# Reshaping a minibinder against a glutaredoxin domain

The target is a glutaredoxin domain-containing protein.

Target sequence: MSETIIYTTATCPYCVRAKEILKEQGVTFREVLKGQPGFETKEQLQESIGAVVHTVPQIVLNGTYIGGCDKLAAHYGVPVWPQKG

Starting binder, 94 residues: SKRRMINFLNNKVDKFMEEERKKFSPELFRDISNILKDKVRIAVEQGASEKTMIEMLRGAMQEILALEDDEKTKKAIKKIVDKLVDAVREFFHN

Co-folded model of the target and the binder:
């Protein structure tokens, strides 16, 4: 089974949002925090996902790198930042 | 209109990024500019309130700062986003 991985920092608001989306969609995922193997540096993150990036989170969904929180939200048809009055 | 707001804020992104150009490599300059413009577009297309748009821009700042190690660049990003937040307030109050 292909793995879902999210690369994050502990307090990034869009990292929190991306995890909310995955949980609401019932997707099991592994979180790799900055400083852990696979994300010890920006360069290692880029090697792990195969792309140049400048933001967190970054998501590999079922074995396919899809991008950050904006892309995850679009994939599931949900708002990237819920709410608006 | 949404088009008018996007044009206004994109012009502000360009202005504020240019003021800090020396703090970025050419690649980073282009990529950060595009990230901020994408966030503006998404927020406007969603019909975000002033408060929500500010939250989205500050969130984008945190996304970028989490990966940026150079302190001069980090300070420039904070300054640019603070000015963008002020520009959002100006748009909603004019």
């Amino acid at each position: 089974m292909s793995e879902t991985i999210i690369y994050t920092t502990a307090t990034c608001p869009y990292c929190v949002r991306a995890k909310e989306i995955l949980k609401e969609q019932g997707v099991t995922f592994r979180e790799v925090l900055k400083g852990q193997p696979g994300f010890e540096t920006k360069e290692q993150l880029q090697e792990s996902i195969g792309a140049v990036v400048h933001t967190v989170p970054q998501i590999v969904l079922n074995g396919t790198y899809i991008g950050g929180c904006d892309k995850l939200a679009a994939h599931y048809g949900v708002p990237v930042w819920p709410q608006k009055g | 209109s949404k088009r008018r707001m996007i044009n206004f804020l994109n012009n502000k992104v360009d202005k504020f990024m240019e003021e800090e150009r020396k703090k970025f490599s050419p690649e980073l300059f282009r990529d950060i500019s595009n990230i901020l413009k994408d966030k503006v577009r998404i927020a406007v297309e969603q019909g975000a309130s002033e408060k929500t748009m500010i939250e989205m821009l500050r969130g984008a700042m945190q996304e970028i700062l989490a990966l940026e190690d150079d302190e001069k660049t980090k300070k420039a990003i904070k300054k640019i986003v603070d000015k963008l937040v002020d520009a959002v307030r100006e748009f909603f109050h004019n």

Every structure here is computed, and every statement about binding is inferred from those models rather than measured.

## Binder helix 3 near target Y14

The first candidate, E20Y+E27K+T52E+G59A, is predicted to compromise affinity. Binder positions 20, 27 and 52 make little or no contact before or after. A59 presses against target P13, Y14 and W81, where glycine only grazed Y14, and binder M56 and E63 lose backbone hydrogen bonds to the target. The added methyl may push helix 3 away, though no swap is tested alone.

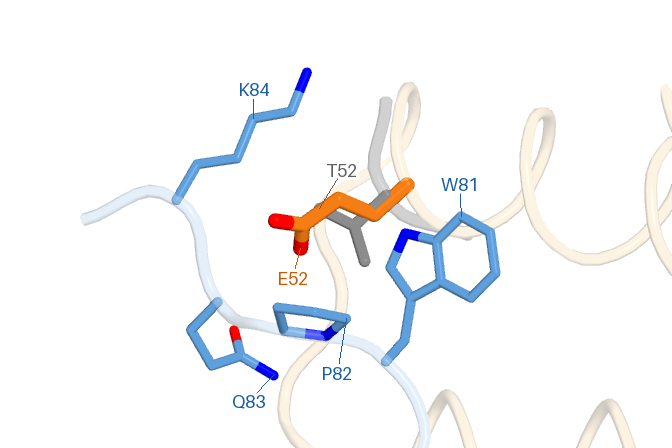
Binder swap T52E near target W81, P82, Q83 and K84, with the old side chain gray, the new one orange and target residues blue. In every panel, a dashed line is a polar contact in that particular model; the text follows the consensus of the predictions, so the two can differ.

V40I+E63Q+K75E+D82K on the binder: predicted binding down versus the running best, still the starting design. Only position 63 contacts the target. Glutamine keeps the backbone pairing with target V56 and adds a side-chain hydrogen bond to that backbone, but no longer packs against V56. Binder K39, I42 and E55 lose contacts with target Y14, D70 and W81, respectively. The responsible swap is unclear.

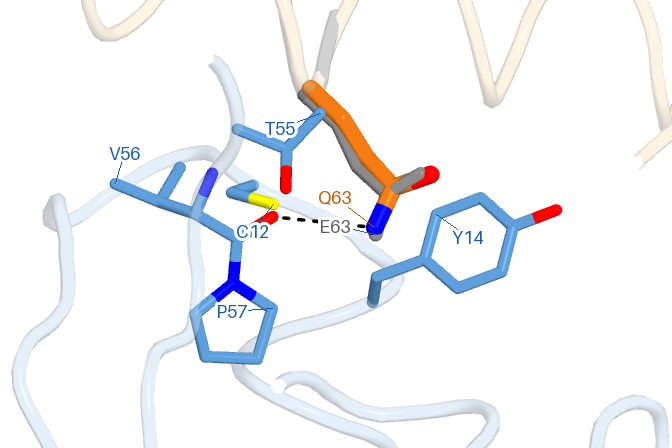
E63Q beside target C12, Y14, T55, V56 and P57.

## The target pocket and its approaches

Next comes G47E+L67D, and the predicted outcome is a large loss of affinity. Binder G47 sits in a loop with no lasting target contact, while L67, on helix 3, fills a pocket lined by target F39, L45 and V53 through V56. The candidate yields no reliable bound model. Burying a charge among greasy side chains is a likely cause, though losing a flexible loop glycine could contribute.

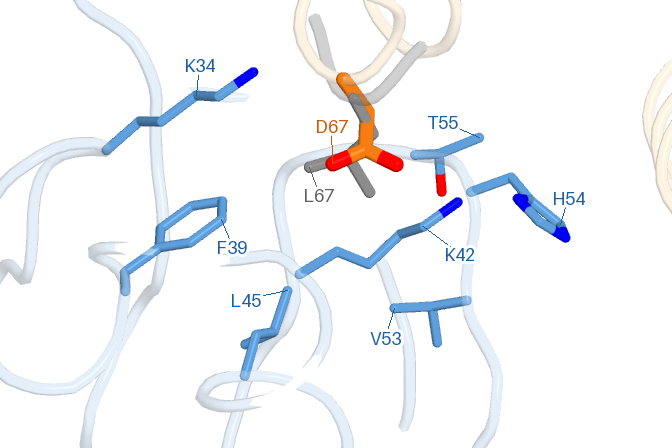
L67D with target K34, F39, K42, L45, V53, H54 and T55.

The A60L swap is expected to weaken binding. Alanine on helix 3 brushes target Y14, and leucine adds only a faint touch on T55. Binder I35 gains packing against target H54, but K39, I42 and E55 again lose their contacts with target Y14, D70 and W81. The extra bulk seems to shift the binder without finding a cavity to fill.

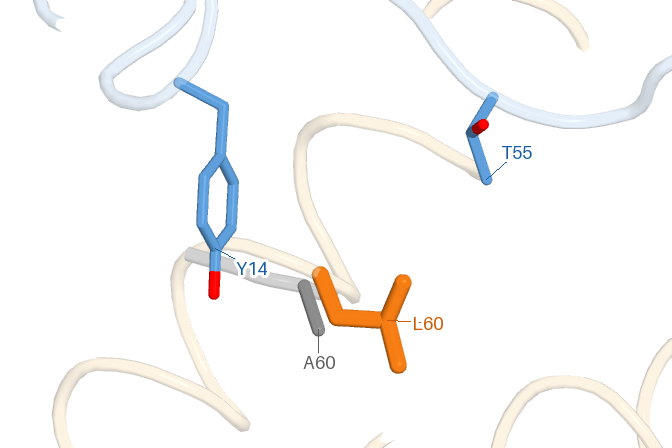
A60L next to target Y14 and T55.

With I35S+L67W, modelled binding falls below the running best. Serine on helix 2 gives up most of isoleucine's contact with target T55. Tryptophan reaches target K42 and Q46 but leaves L45 and V56. It may be too large to seat as leucine does, although the shortened side chain at 35 could also explain the result.

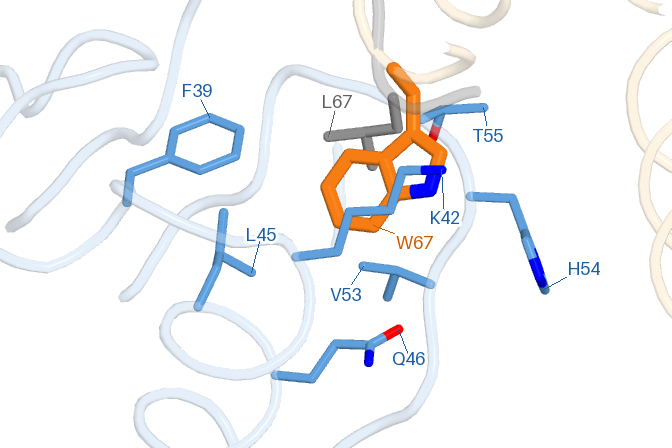
L67W among target F39, K42, L45, Q46, V53, H54 and T55.

For T52S+L67M, the prediction is a large drop in affinity. Methionine keeps leucine's pocket partners and adds target K42, which also forms a salt bridge with binder E68. Serine loses threonine's light touch on target W81 and Q83, while binder E55 and Q62 let go of target W81 and P13. These changes do not readily explain so large a drop.

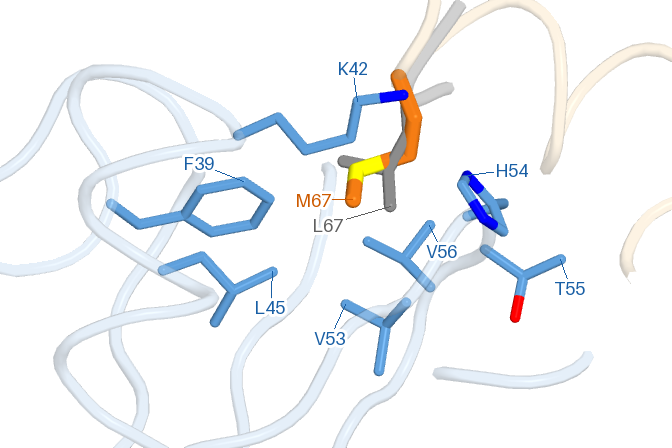
L67M among target F39, K42, L45, V53, H54, T55 and V56.

## Binder helix 2 beside target H54

The D31T swap is predicted to leave affinity about the same. Threonine still rests against target H54 but lacks aspartate's hydrogen bond to it. Binder I42 picks up target V80, while I35 loses target T55. The hydrogen bond appears dispensable, perhaps because water can replace it. D31 stays.

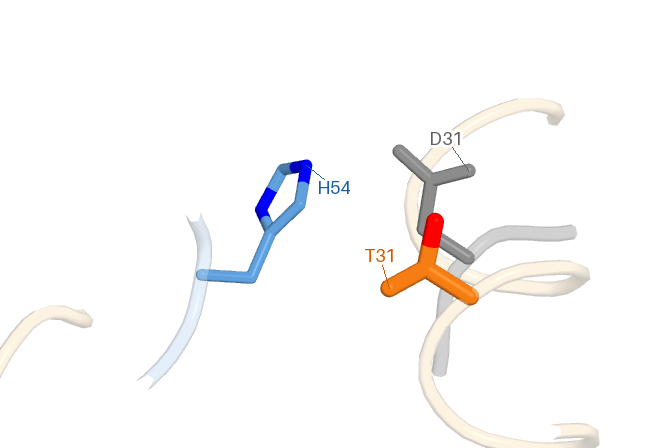
D31T beside target H54.

I32L on the binder: computed binding flat versus the running best. Isoleucine only skims target H54, and leucine makes no lasting contact. Exchanging similar hydrophobic residues so far from the core of the interface seems to matter little, and the starting design remains the running best.

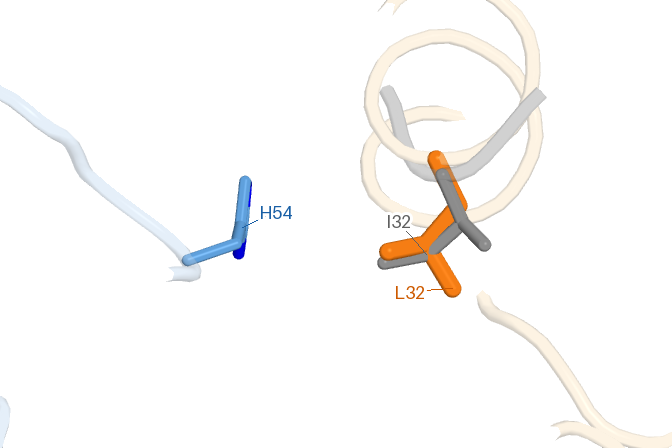
I32L near target H54.

## Binder helix 3 along the target's H54–V56 loop

The next candidate is E55L+L67I, with a predicted loss of affinity. Binder L55 cannot make glutamate's hydrogen bond to target W81. I67 touches target K42, H54 and T55 but abandons F39, L45, V53 and V56. Both swaps remove interactions, so either could be costly.

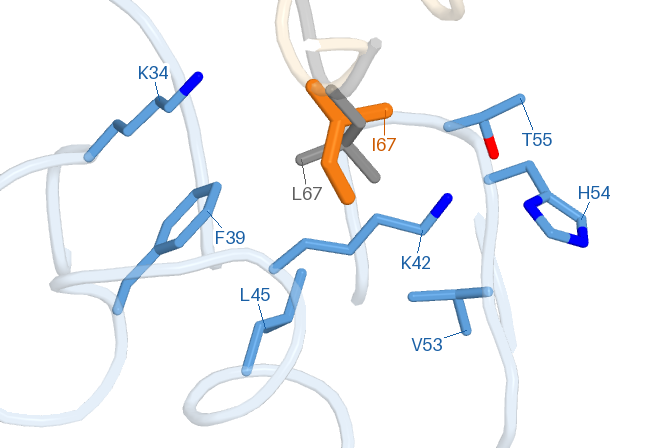
L67I with target K34, F39, K42, L45, V53, H54 and T55.

The K39A+E63Q pair is expected to compromise affinity. Binder K39, on helix 2, lies against target Y14 and forms a salt bridge with D70, and alanine does neither. Binder I42, E55 and M56 also lose contacts. Q63 keeps its backbone pairing with target V56, but without packing or a side-chain bond there. Removing the lysine is the likelier cause, since its hydrocarbon stem and charged tip each have a partner.

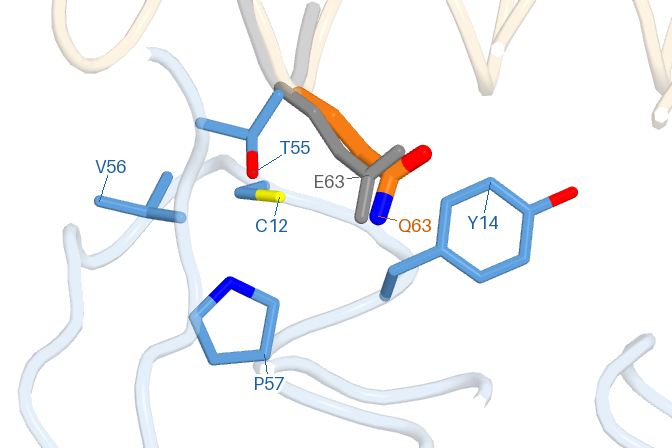
E63Q with target C12, Y14, T55, V56 and P57.

With E63Q+F91Y, modelled binding rises above the running best. Binder Q63 retains glutamate's packing against target Y14, T55 and V56 and its backbone pairing, and adds a hydrogen bond to the V56 backbone. An amide can donate to a backbone carbonyl, which a charged carboxylate cannot. Position 91, on helix 4, makes no lasting target contact. Glutamine is thus a plausible source of the gain, but it is never tested alone and has appeared in losing candidates. Both swaps carry forward.

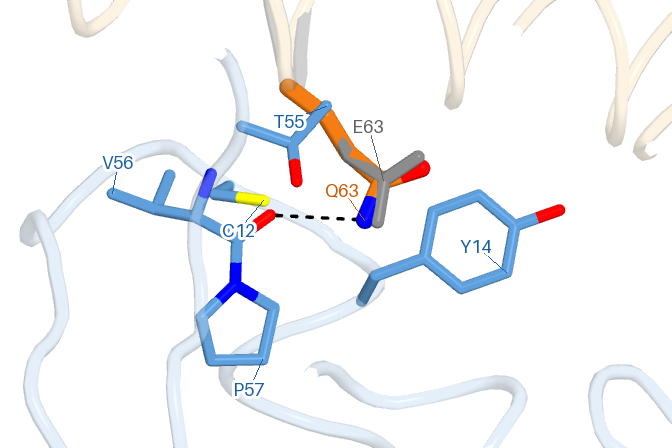
E63Q alongside target C12, Y14, T55, V56 and P57.

For L28Y+Q46K+I64K+A66L, the predicted outcome is a large loss of affinity, with no trustworthy bound model. In the running best, binder L28 rests on target H54, Q46 bonds to the target W81 backbone, I64 grazes target H54 and T55, and the A66 backbone bonds to target K34. Added bulk at 28 or 66, or a charge replacing hydrophobic I64, could each disturb the fit.

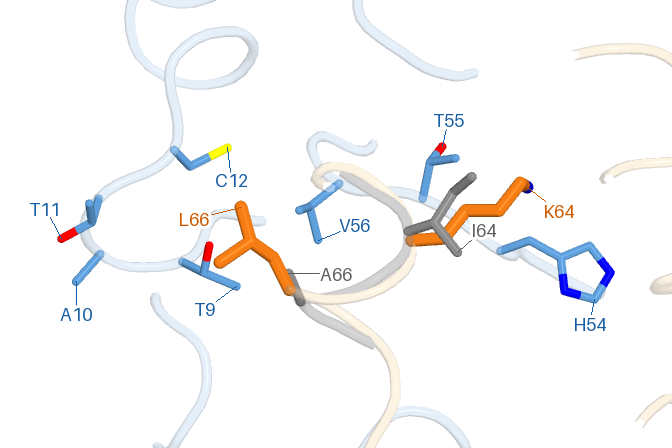
A66L and I64K near target T9, A10, T11, C12, H54, T55 and V56.

The L67I swap, now alone, is predicted to weaken binding. Isoleucine contacts only target K42 and H54, losing F39, L45, V53, T55 and V56. It has leucine's atoms but branches closer to the backbone, which probably keeps it from reaching into the pocket. Hydrophobicity alone does not appear to be enough here.

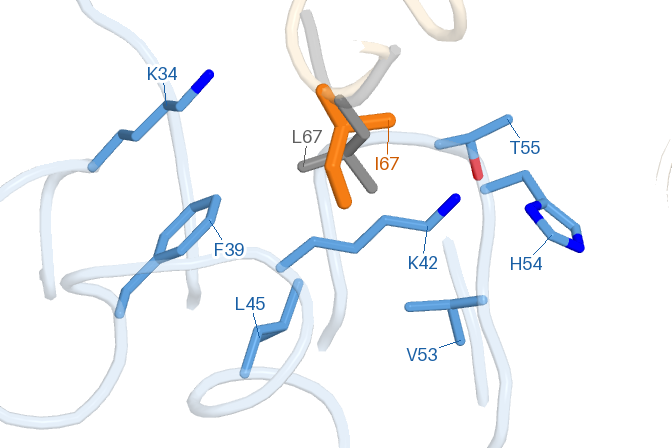
L67I beside target K34, F39, K42, L45, V53, H54 and T55.

## From target W81 across to the pocket

I35H on the binder: predicted binding up versus the running best. Histidine on helix 2 packs against target T55, just as isoleucine does, so the contacts do not explain the gain. A flat, polar ring may better suit the neighbourhood of a threonine. H35 joins the running best.

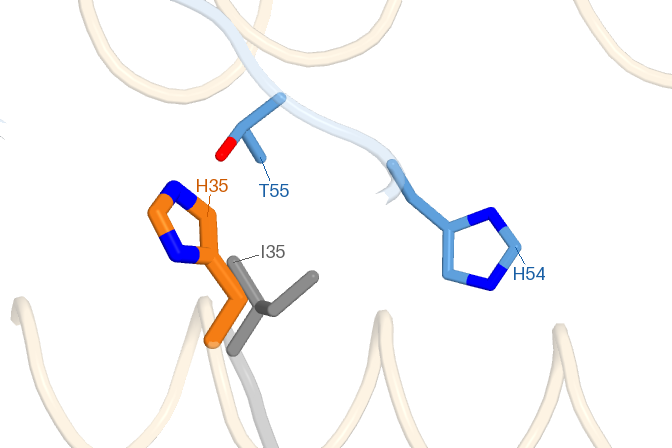
I35H beside target H54 and T55.

The next candidate, E55Y, brings a computed loss of affinity. Binder Y55 lies against target P13 and W81 but gives up glutamate's hydrogen bond to W81. Leucine also lacks that bond in an earlier losing candidate, suggesting that a good acceptor is worth more here than added packing.

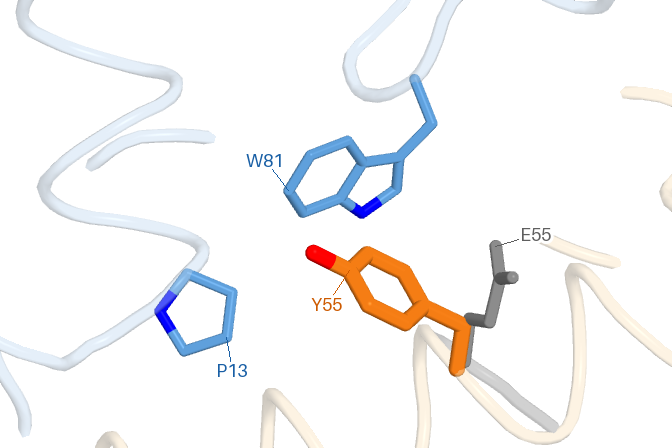
E55Y near target P13 and W81.

The L28M+G59D pair is expected to compromise affinity severely. Binder M28 preserves leucine's contact with target H54. D59 presses against target P13 and Y14, which glycine only grazes. Contacts appear at target W81 and K42, but binder I42 leaves target D70, M56 loses its backbone bond to Y14, and Q62 leaves P13. Those last losses also accompany G59A, suggesting that position 59 has little room for a side chain.

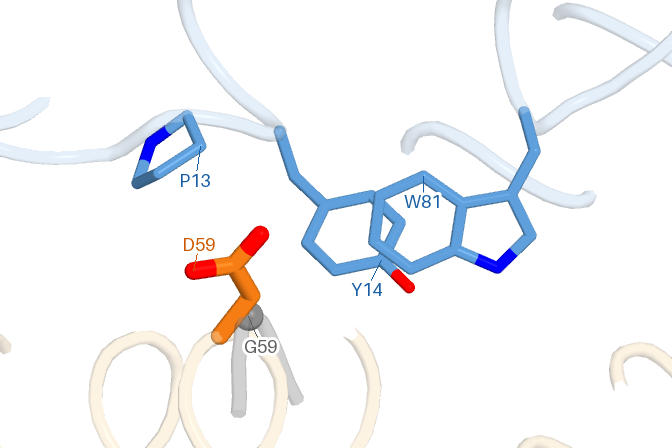
G59D facing target P13, Y14 and W81.

With Q46V+T52S, modelled binding drops below the running best. Binder V46, at the end of helix 2, cannot make glutamine's hydrogen bond to the target W81 backbone. Binder T52 packs against target Q83 in the running best, whereas serine merely brushes W81. Either loss could loosen this edge of the interface.

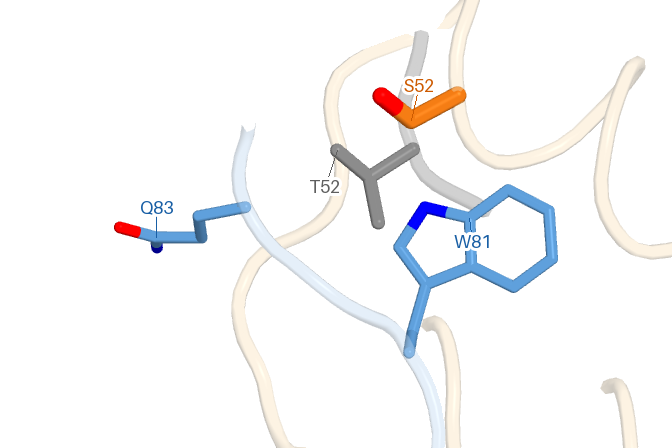
T52S near target W81 and Q83.

For E27Y+Q46E+S49R+L67F, the predicted outcome is a gain of affinity. Binder Y27 settles against target V52 and H54, which glutamate hardly reaches. E46 packs against target P79 and V80 and bonds to the backbone of V80 as well as W81. R49 keeps serine's backbone bond to target Q83. F67 gives up target V56 but holds F39, L45, H54 and T55 and adds K42 and V53. Binder E68 and D69 form salt bridges with target K42 and K34. The ring may fill the pocket well, but no swap earns separate credit, and all four are kept.

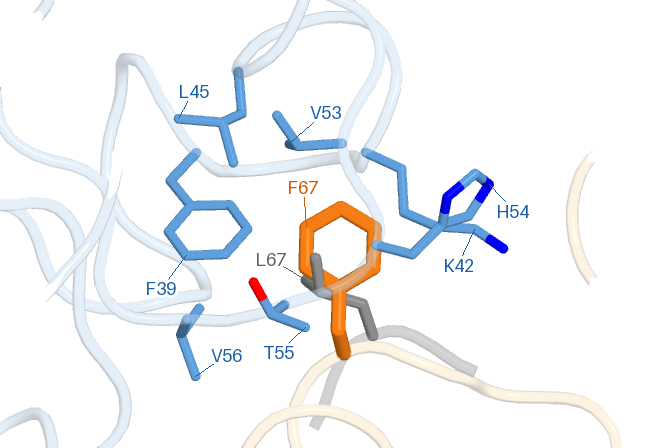
L67F among target F39, K42, L45, V53, H54, T55 and V56.

## What the predictions favor

The best design carries E27Y+I35H+Q46E+S49R+E63Q+L67F+F91Y. It is predicted to bind far better than the start, with a confidently modelled interface.

Final binder: SKRRMINFLNNKVDKFMEEERKKFSPYLFRDISNHLKDKVRIAVEEGAREKTMIEMLRGAMQQILAFEDDEKTKKAIKKIVDKLVDAVREYFHN

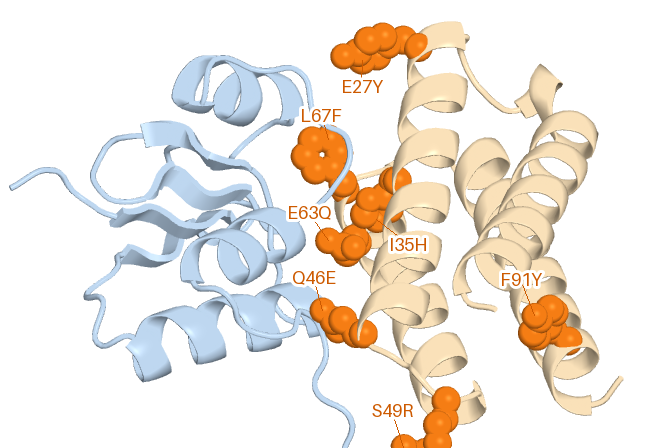
The final complex, with the target pale blue, the binder pale orange and side chains that differ from the start as orange spheres.

The predictions favor phenylalanine or leucine at binder position 67, reaching into the pocket at target F39 and L45. Isoleucine fares worse on its own, and candidates with aspartate, methionine or tryptophan also lose, though alongside other swaps. Nearby, the best design uses glutamine at 63 to bond with the target V56 backbone, and acids at 68 and 69 to meet target lysines.

Along helix 2, the models favor histidine at 35 against target T55 and support lysine at 39 for Y14 and D70. Tyrosine at 27 and glutamate at 46 extend the contact in the best design, though neither is tested alone. Positions 31 and 32 tolerate the modest changes tried.

Near target P13, Y14 and W81, the predictions favor keeping binder G59 and A60 small, E55 as a hydrogen-bond acceptor, and threonine at 52. Above all, they argue against charge in the pocket, bulk where helix 3 passes Y14, and trading a well-placed hydrogen bond to W81 for more hydrophobic surface.